# Designing a minibinder against a Rothia DUF6985 domain-containing protein

Target sequence: MNSAGWQLIRAAIDNLRSPDTDIFAQATPYVYQFYRMYFNMADEYGWEQYLPDIPESQVWTFVYPIWDRCTVAWDNNNVLIVVEAETEWDVEHGMMMVLQNGTKLVKVGMAVESYTNPDGSIFLREE

Starting minibinder, 65 residues: MIKIPIDLGDGITFTDELDDDDDDKVKLSPDGEIYVAYRDDDGNLHFSPIDDFIEYEEERERRNQ

Predicted starting complex, target first:
């Protein structure tokens, strides 16, 4: 990786920290879809005592970002910042949020998955 | 694709020791400065503000032209 690549990485980190890049606002509907997928399965199988029926505005109380374990992924032209989080609904796999150039959310999913979905969606219900 | 570990937590102190697998590690200090851990050509570990590291890399690139 050359100095131009590092300039892009610095810019992406600055973008992520910018007040204009509200990662939580961008991610909220997709994090809630992720939670609802597990909630609907738990409700179907009678496990709802572990996954309560909460509104979208409360989903972040079940999510614990791991800020000291982030990743930058770079392929010459694109910088992705990967923020991992623990969740109360998937303790085994956790969650990741992936931001292109530190500005645009491109994925919410299990932390063990690829950084993008093949269909270009942010959240893919099947895996 | 190149993957670089980043610590965006509550910052770091210079008493956090670098080890052999910390090359190119990016960390955020308590004052919001971005630091990069790297080894120079002599094998010495550095922990420098990212702008100083970028300047170091630009100079190395000029020497190799």
């Amino acid at each position: 990786m050359n100095s131009a690549g590092w300039q892009l990485i610095r810019a992406a980190i600055d973008n992520l920290r910018s007040p204009d890049t509200d990662i939580f606002a961008q991610a909220t509907p997709y994090v809630y879809q992720f939670y609802r997928m597990y909630f609907n399965m738990a409700d179907e199988y009678g496990w709802e005592q572990y996954l309560p029926d909460i509104p979208e505005s409360q989903v972040w109380t079940f999510v614990y970002p791991i800020w000291d374990r982030c990743t930058v992924a770079w392929d010459n032209n694109n910088v992705l910042i990967v923020v991992e989080a623990e969740t109360e609904w998937d303790v085994e796999h956790g969650m990741m949020m992936v931001l292109q150039n530190g500005t645009k959310l491109v994925k919410v999913g299990m932390a063990v998955e690829s950084y993008t979905n093949p269909d270009g969606s942010i959240f893919l219900r099947e895996e | 694709m190149i993957k670089i570990p980043i610590d965006l937590g509550d910052g770091i102190t210079f008493t956090d020791e670098l080890d052999d697998d910390d090359d190119d590690k990016v960390k955020l200090s308590p004052d919001g400065e971005i630091y990069v851990a790297y080894r120079d050509d002599d094998g010495n570990l550095h922990f420098s503000p990212i702008d100083d590291f970028i300047e170091y890399e630009e100079e190395r690139e000029r020497r190799n032209q």

The site combines a helical face of the target (Ser3, Trp6, Gln7, Arg10, Ile13, Arg17) with a strand running from Cys70 to Trp74. The binder's first strand pairs with that strand through backbone hydrogen bonds, while its other strands and its helix cover the helical face.

All structures and effects described here come from a structural model and have not been verified by experiment. Each candidate is built on, and compared with, the best design so far, called the reference.

## I34P and E57L

What happens with proline in the binder's third strand and leucine in its helix?

Prediction: The pair is expected to enhance affinity and is carried forward. Glu57 touched the target's Ser3, whereas Leu57 also reaches Trp6, whose ring plausibly prefers a nonpolar neighbour. Position 34 trades contact with the target's Ile13 for Arg10. Either substitution could be responsible.

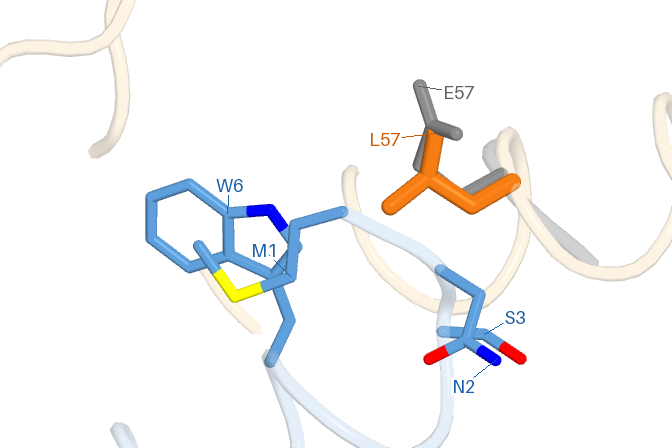
E57L beside target Met1, Asn2, Ser3 and Trp6, with the old side chain gray, the new one orange and target residues blue. Dashes in these pictures mark polar contacts in a single prediction; a bond that most other predictions lack is treated as absent in the text.

## I4V and D51R

Can the binder take a shorter strand residue and a reversed helix charge?

Prediction: Predicted affinity falls sharply, and the model finds no convincing arrangement. Ile4 lay against the target's Met1 and Trp6, and Asp51 formed a salt bridge with its Arg10. Valine may underfill the space, and arginine may repel Arg10.

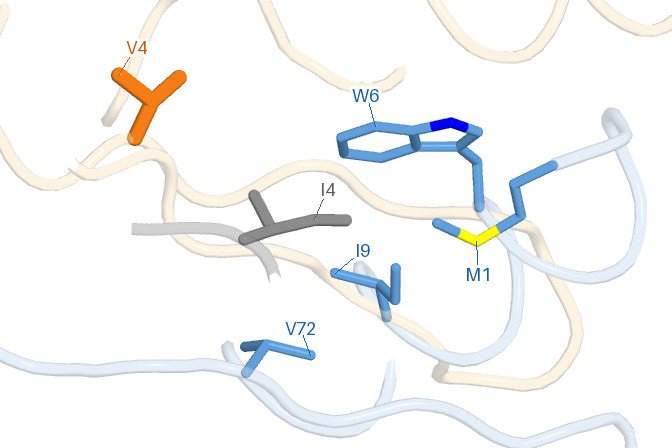
I4V overlaid on the reference pose, with target Met1, Trp6, Ile9 and Val72.

## L57M and E61L

How do methionine and leucine fare along the binder's helix?

Prediction: This candidate is far less likely to bind, by the model, and cannot be placed reliably. Leu57 covered the target's Ser3 and Trp6, while Glu61 hydrogen-bonded to Ser3 and its backbone. Leucine's side chain cannot make those bonds, a possible cause.

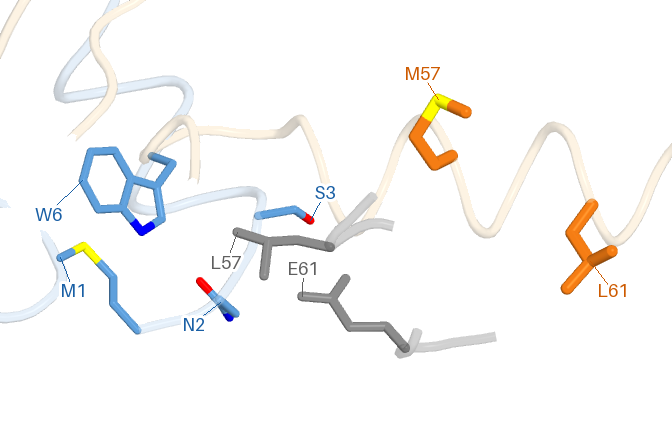
L57M and E61L overlaid on the reference pose, with target Met1, Asn2, Ser3 and Trp6.

## F53L and E61R

What if the helix exchanges a ring for leucine and an acid for a base?

Prediction: The pair comes out far behind, with an uncertain pose. Phe53 rested on the target's Trp6. Glu61 met Ser3 near the start of a target helix, where exposed backbone NH groups generally suit an acid better than arginine.

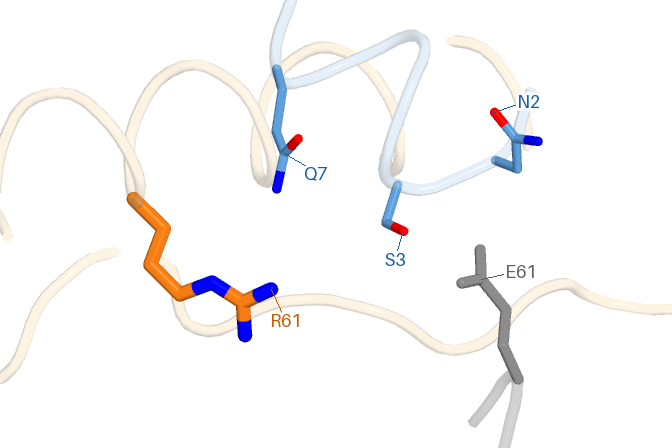
E61R overlaid on the reference pose, with target Asn2, Ser3 and Gln7.

## I6L, E33R and L57I

Do two isomer swaps and a charge reversal matter?

Prediction: Together they are predicted to be very damaging, leaving no dependable pose. The binder's Ile6 nestled among the target's Ile13, Cys70 and Val72, its Glu33 paired with Arg10, and its Leu57 met Ser3 and Trp6. Altered branching or repulsion could each contribute.

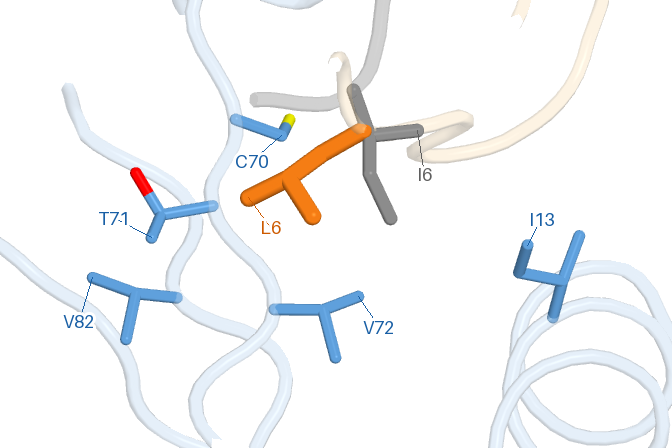
I6L overlaid on the reference pose, with target Ile13, Cys70, Thr71, Val72 and Val82.

## I4T and L57E

What follows when two nonpolar binder residues turn polar?

Prediction: Expected affinity drops steeply, and the placement is unresolved. Both touched the target's Trp6. Glutamate at 57 was workable in the starting design, so suspicion leans toward Thr4, which would put a hydroxyl in nonpolar surroundings.

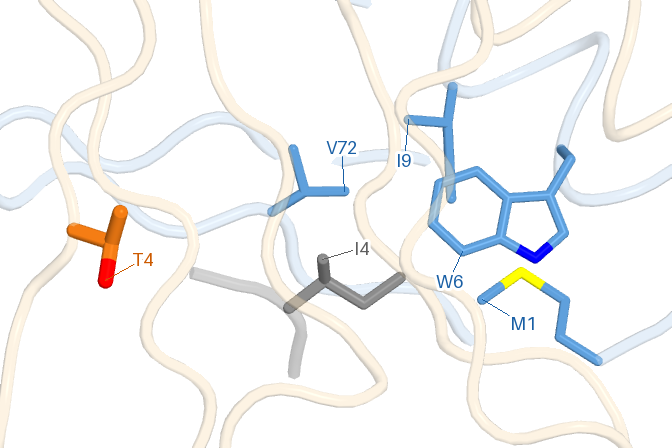
I4T overlaid on the reference pose, with target Met1, Trp6, Ile9 and Val72.

## D7Y and F53L

How does tyrosine in the first strand combine with leucine in the helix?

Prediction: The candidate comes out behind. Asp7 lay against the target's Asp68, but Tyr7 only grazes Trp67 and Asp68. Leu53 still reaches Trp6, suggesting that F53L alone does not explain the earlier loss of the pose with E61R.

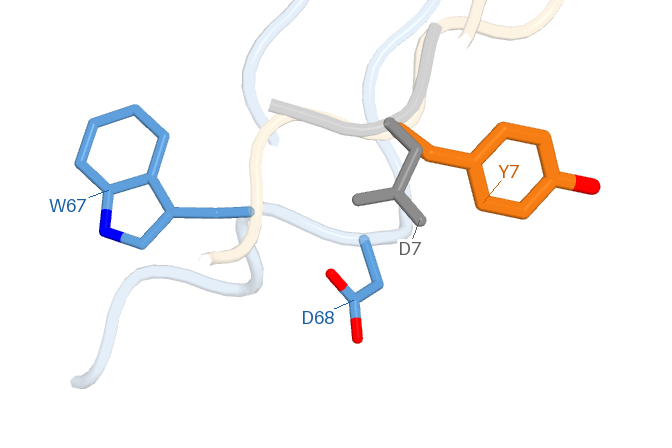
D7Y beside target Trp67 and Asp68.

## M1A, I2V and L28I

What comes of trimming the binder's first two residues and rebranching one in its second strand?

Prediction: Predicted affinity falls a long way, and the binder shifts. Its Met1 had touched the target's Ala73 and Tyr115, and its Ile2 the target's Met1 and Trp74; neither replacement holds a contact. Position 28 moves from brushing Arg17 to meeting Ile13, Leu16, Trp67 and Cys70, apparently without making up for the lost strand pairing.

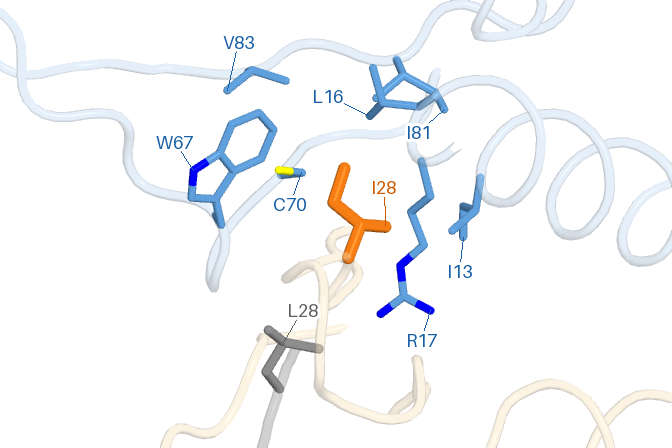
L28I with the reference overlaid on the candidate's pose, near target Ile13, Leu16, Arg17, Trp67 and Cys70.

## E33V and E61T

Can small neutral residues replace two binder glutamates?

Prediction: The pair is expected to reduce affinity greatly. The salt bridge from 33 to the target's Arg10 and the hydrogen bonds from 61 to Ser3 both disappear. Threonine is polar but probably too short to reach.

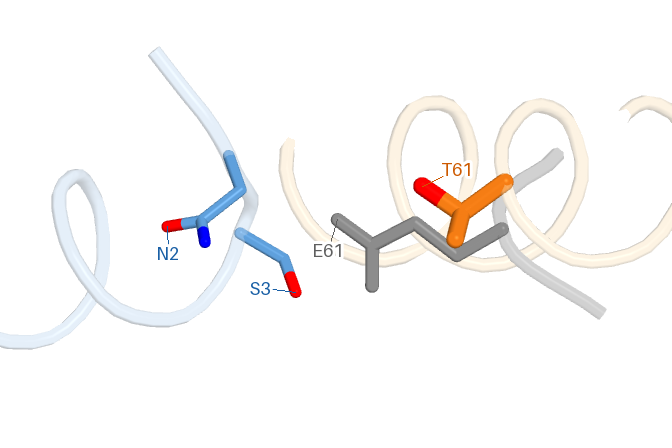
E61T beside target Asn2 and Ser3.

## G9A and F53N

What about a methyl group in a binder loop and an amide in the helix?

Prediction: Binding becomes much less likely, by the model, with no settled pose. Gly9 skimmed the target's Trp67 and Asp68, and Phe53 covered Trp6. Alanine may strain the loop, while asparagine offers the ring little nonpolar surface.

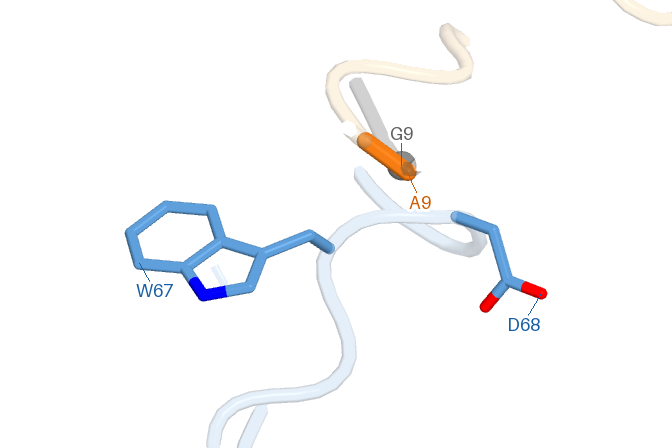
G9A overlaid on the reference pose, with target Trp67 and Asp68.

## I12P, D24L and F53Y

How do two loop substitutions fare alongside a hydroxyl on the helix ring?

Prediction: The trio is predicted to be advantageous and becomes the reference. Asp24 hardly reached the target's Trp6, whereas Leu24 sits against it, and Tyr53 keeps the existing contact there. Position 12 makes no lasting contact either way. Fuller burial of Trp6 is a plausible explanation, though no substitution is isolated.

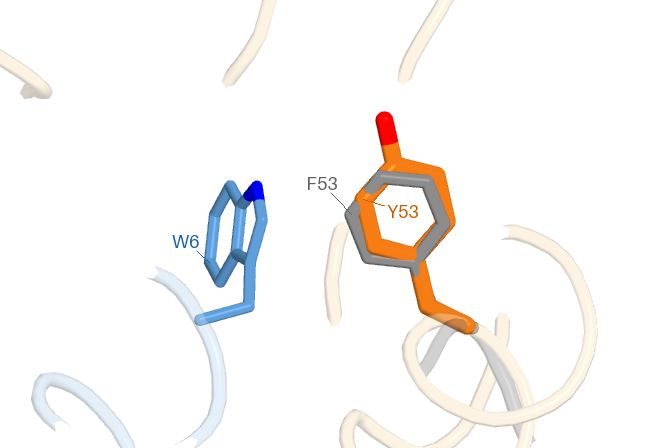
F53Y beside target Trp6.

## I2V and E61A

What if side chains shrink near both ends of the binder?

Prediction: Predicted affinity falls. Val2 keeps the backbone hydrogen bond to the target's Trp74 but no longer packs against that residue, and Ala61 gives up the bonds to Ser3. Both losses may count.

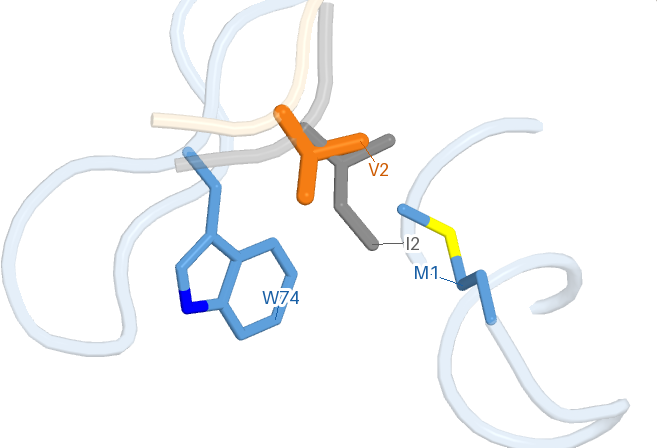
I2V beside target Met1 and Trp74.

## L18V and I54L

How does the binder respond to two conservative substitutions, one in a loop and one in the helix?

Prediction: It comes out far behind, without a trustworthy pose. Ile54 fitted against the target's Trp6 and Gln7, so its shape may matter. Leu18 had no stable target contact, but valine there could affect the binder's fold.

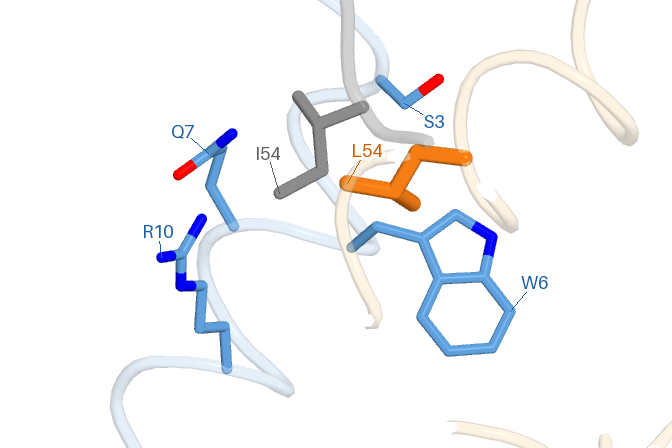
I54L overlaid on the reference pose, with target Ser3, Trp6, Gln7 and Arg10.

## L24F and L45V

What do an aromatic loop residue and a smaller fourth-strand residue bring?

Prediction: Predicted affinity rises, and both are kept. Phe24, like Leu24, touches the target's Trp6, perhaps with a broader surface. Position 45 has no steady contact before or after, and the contacts do not settle the cause. The binder's Glu33 loses its salt bridge to Arg10, which therefore seems dispensable.

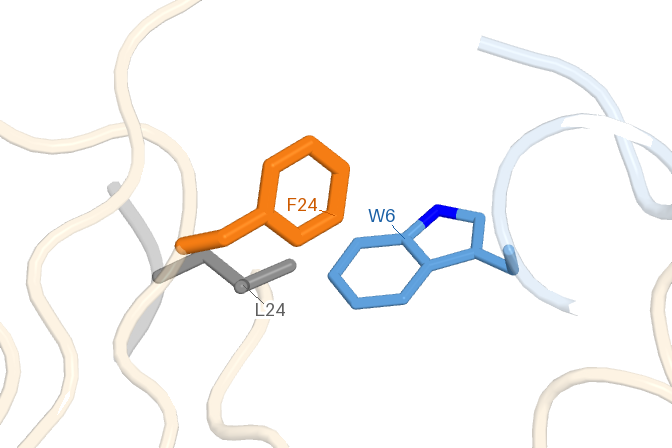
L24F beside target Trp6.

## I4T and D7S

Can the binder's first strand carry two small hydroxyl residues?

Prediction: They are expected to reduce affinity severely, and the binder moves. Position 4 leaves the target's Trp6 and Val72 for Trp67, while Ser7 loses the contact with Asp68. Ile4 may help hold the strand in register.

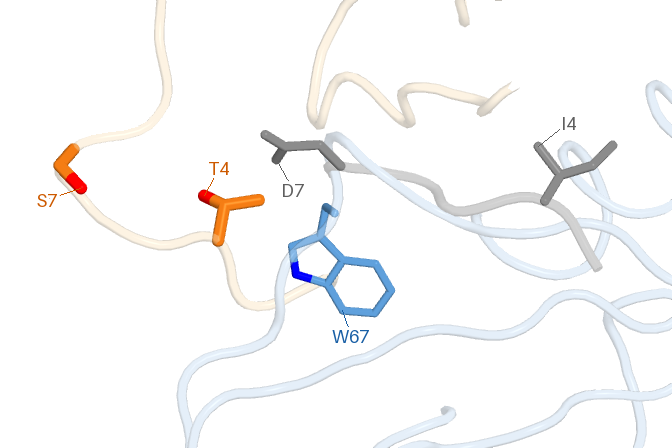
I4T and D7S with the reference overlaid on the candidate's pose, near target Trp67.

## I4T and I50Y

What happens when threonine in the strand accompanies tyrosine in the helix?

Prediction: The combination is predicted to be highly damaging, and no clear pose emerges. Ile50 sat against the target's Trp6 and Arg10, where tyrosine may be too bulky. However, every candidate with Thr4 fares badly, so Tyr50 cannot be singled out.

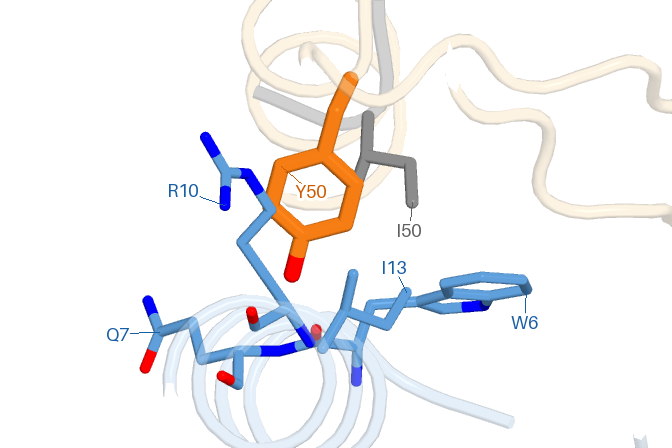
I50Y overlaid on the reference pose, with target Trp6, Gln7, Arg10 and Ile13.

## The resulting design

The best design overall is the L24F and L45V candidate: MIKIPIDLGDGPTFTDELDDDDDFKVKLSPDGEPYVAYRDDDGNVHFSPIDDYIEYLEERERRNQ

Relative to the start, it carries I12P, D24F, I34P, L45V, F53Y and E57L. It comes out far ahead in the prediction, with a confidently modelled interface.

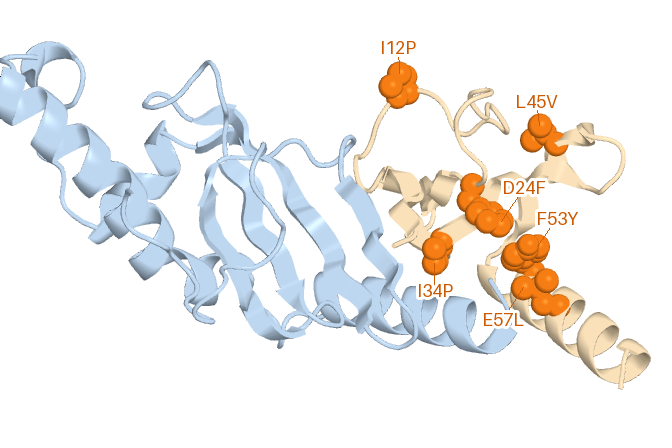
The whole final complex, with the target pale blue, the binder pale orange and the side chains that differ from the start as orange spheres.

## What this target wants from a binder

The predictions favor nonpolar and aromatic side chains around the target's Trp6, supplied by the binder's Ile4, Phe24, Val26, Val36, Ile50, Tyr53, Ile54 and Leu57. They also favor an intact first strand, with isoleucines at 2, 4 and 6 pairing with the target's Trp74, Val72 and Cys70, and the binder's Met1 against Ala73 and Tyr115.

Acids suit the polar edges in the model: the binder's Glu61 bonds to the target's Ser3, Asp51 to Arg10 and Glu58 to Gln7.

Because substitutions came in groups, the cautions are inferences. The predictions weigh against shrinking Ile2 or Ile4, replacing Glu61, placing arginine near the target's Arg10, or putting small polar residues against Trp6. Even leucine for isoleucine should not be assumed harmless.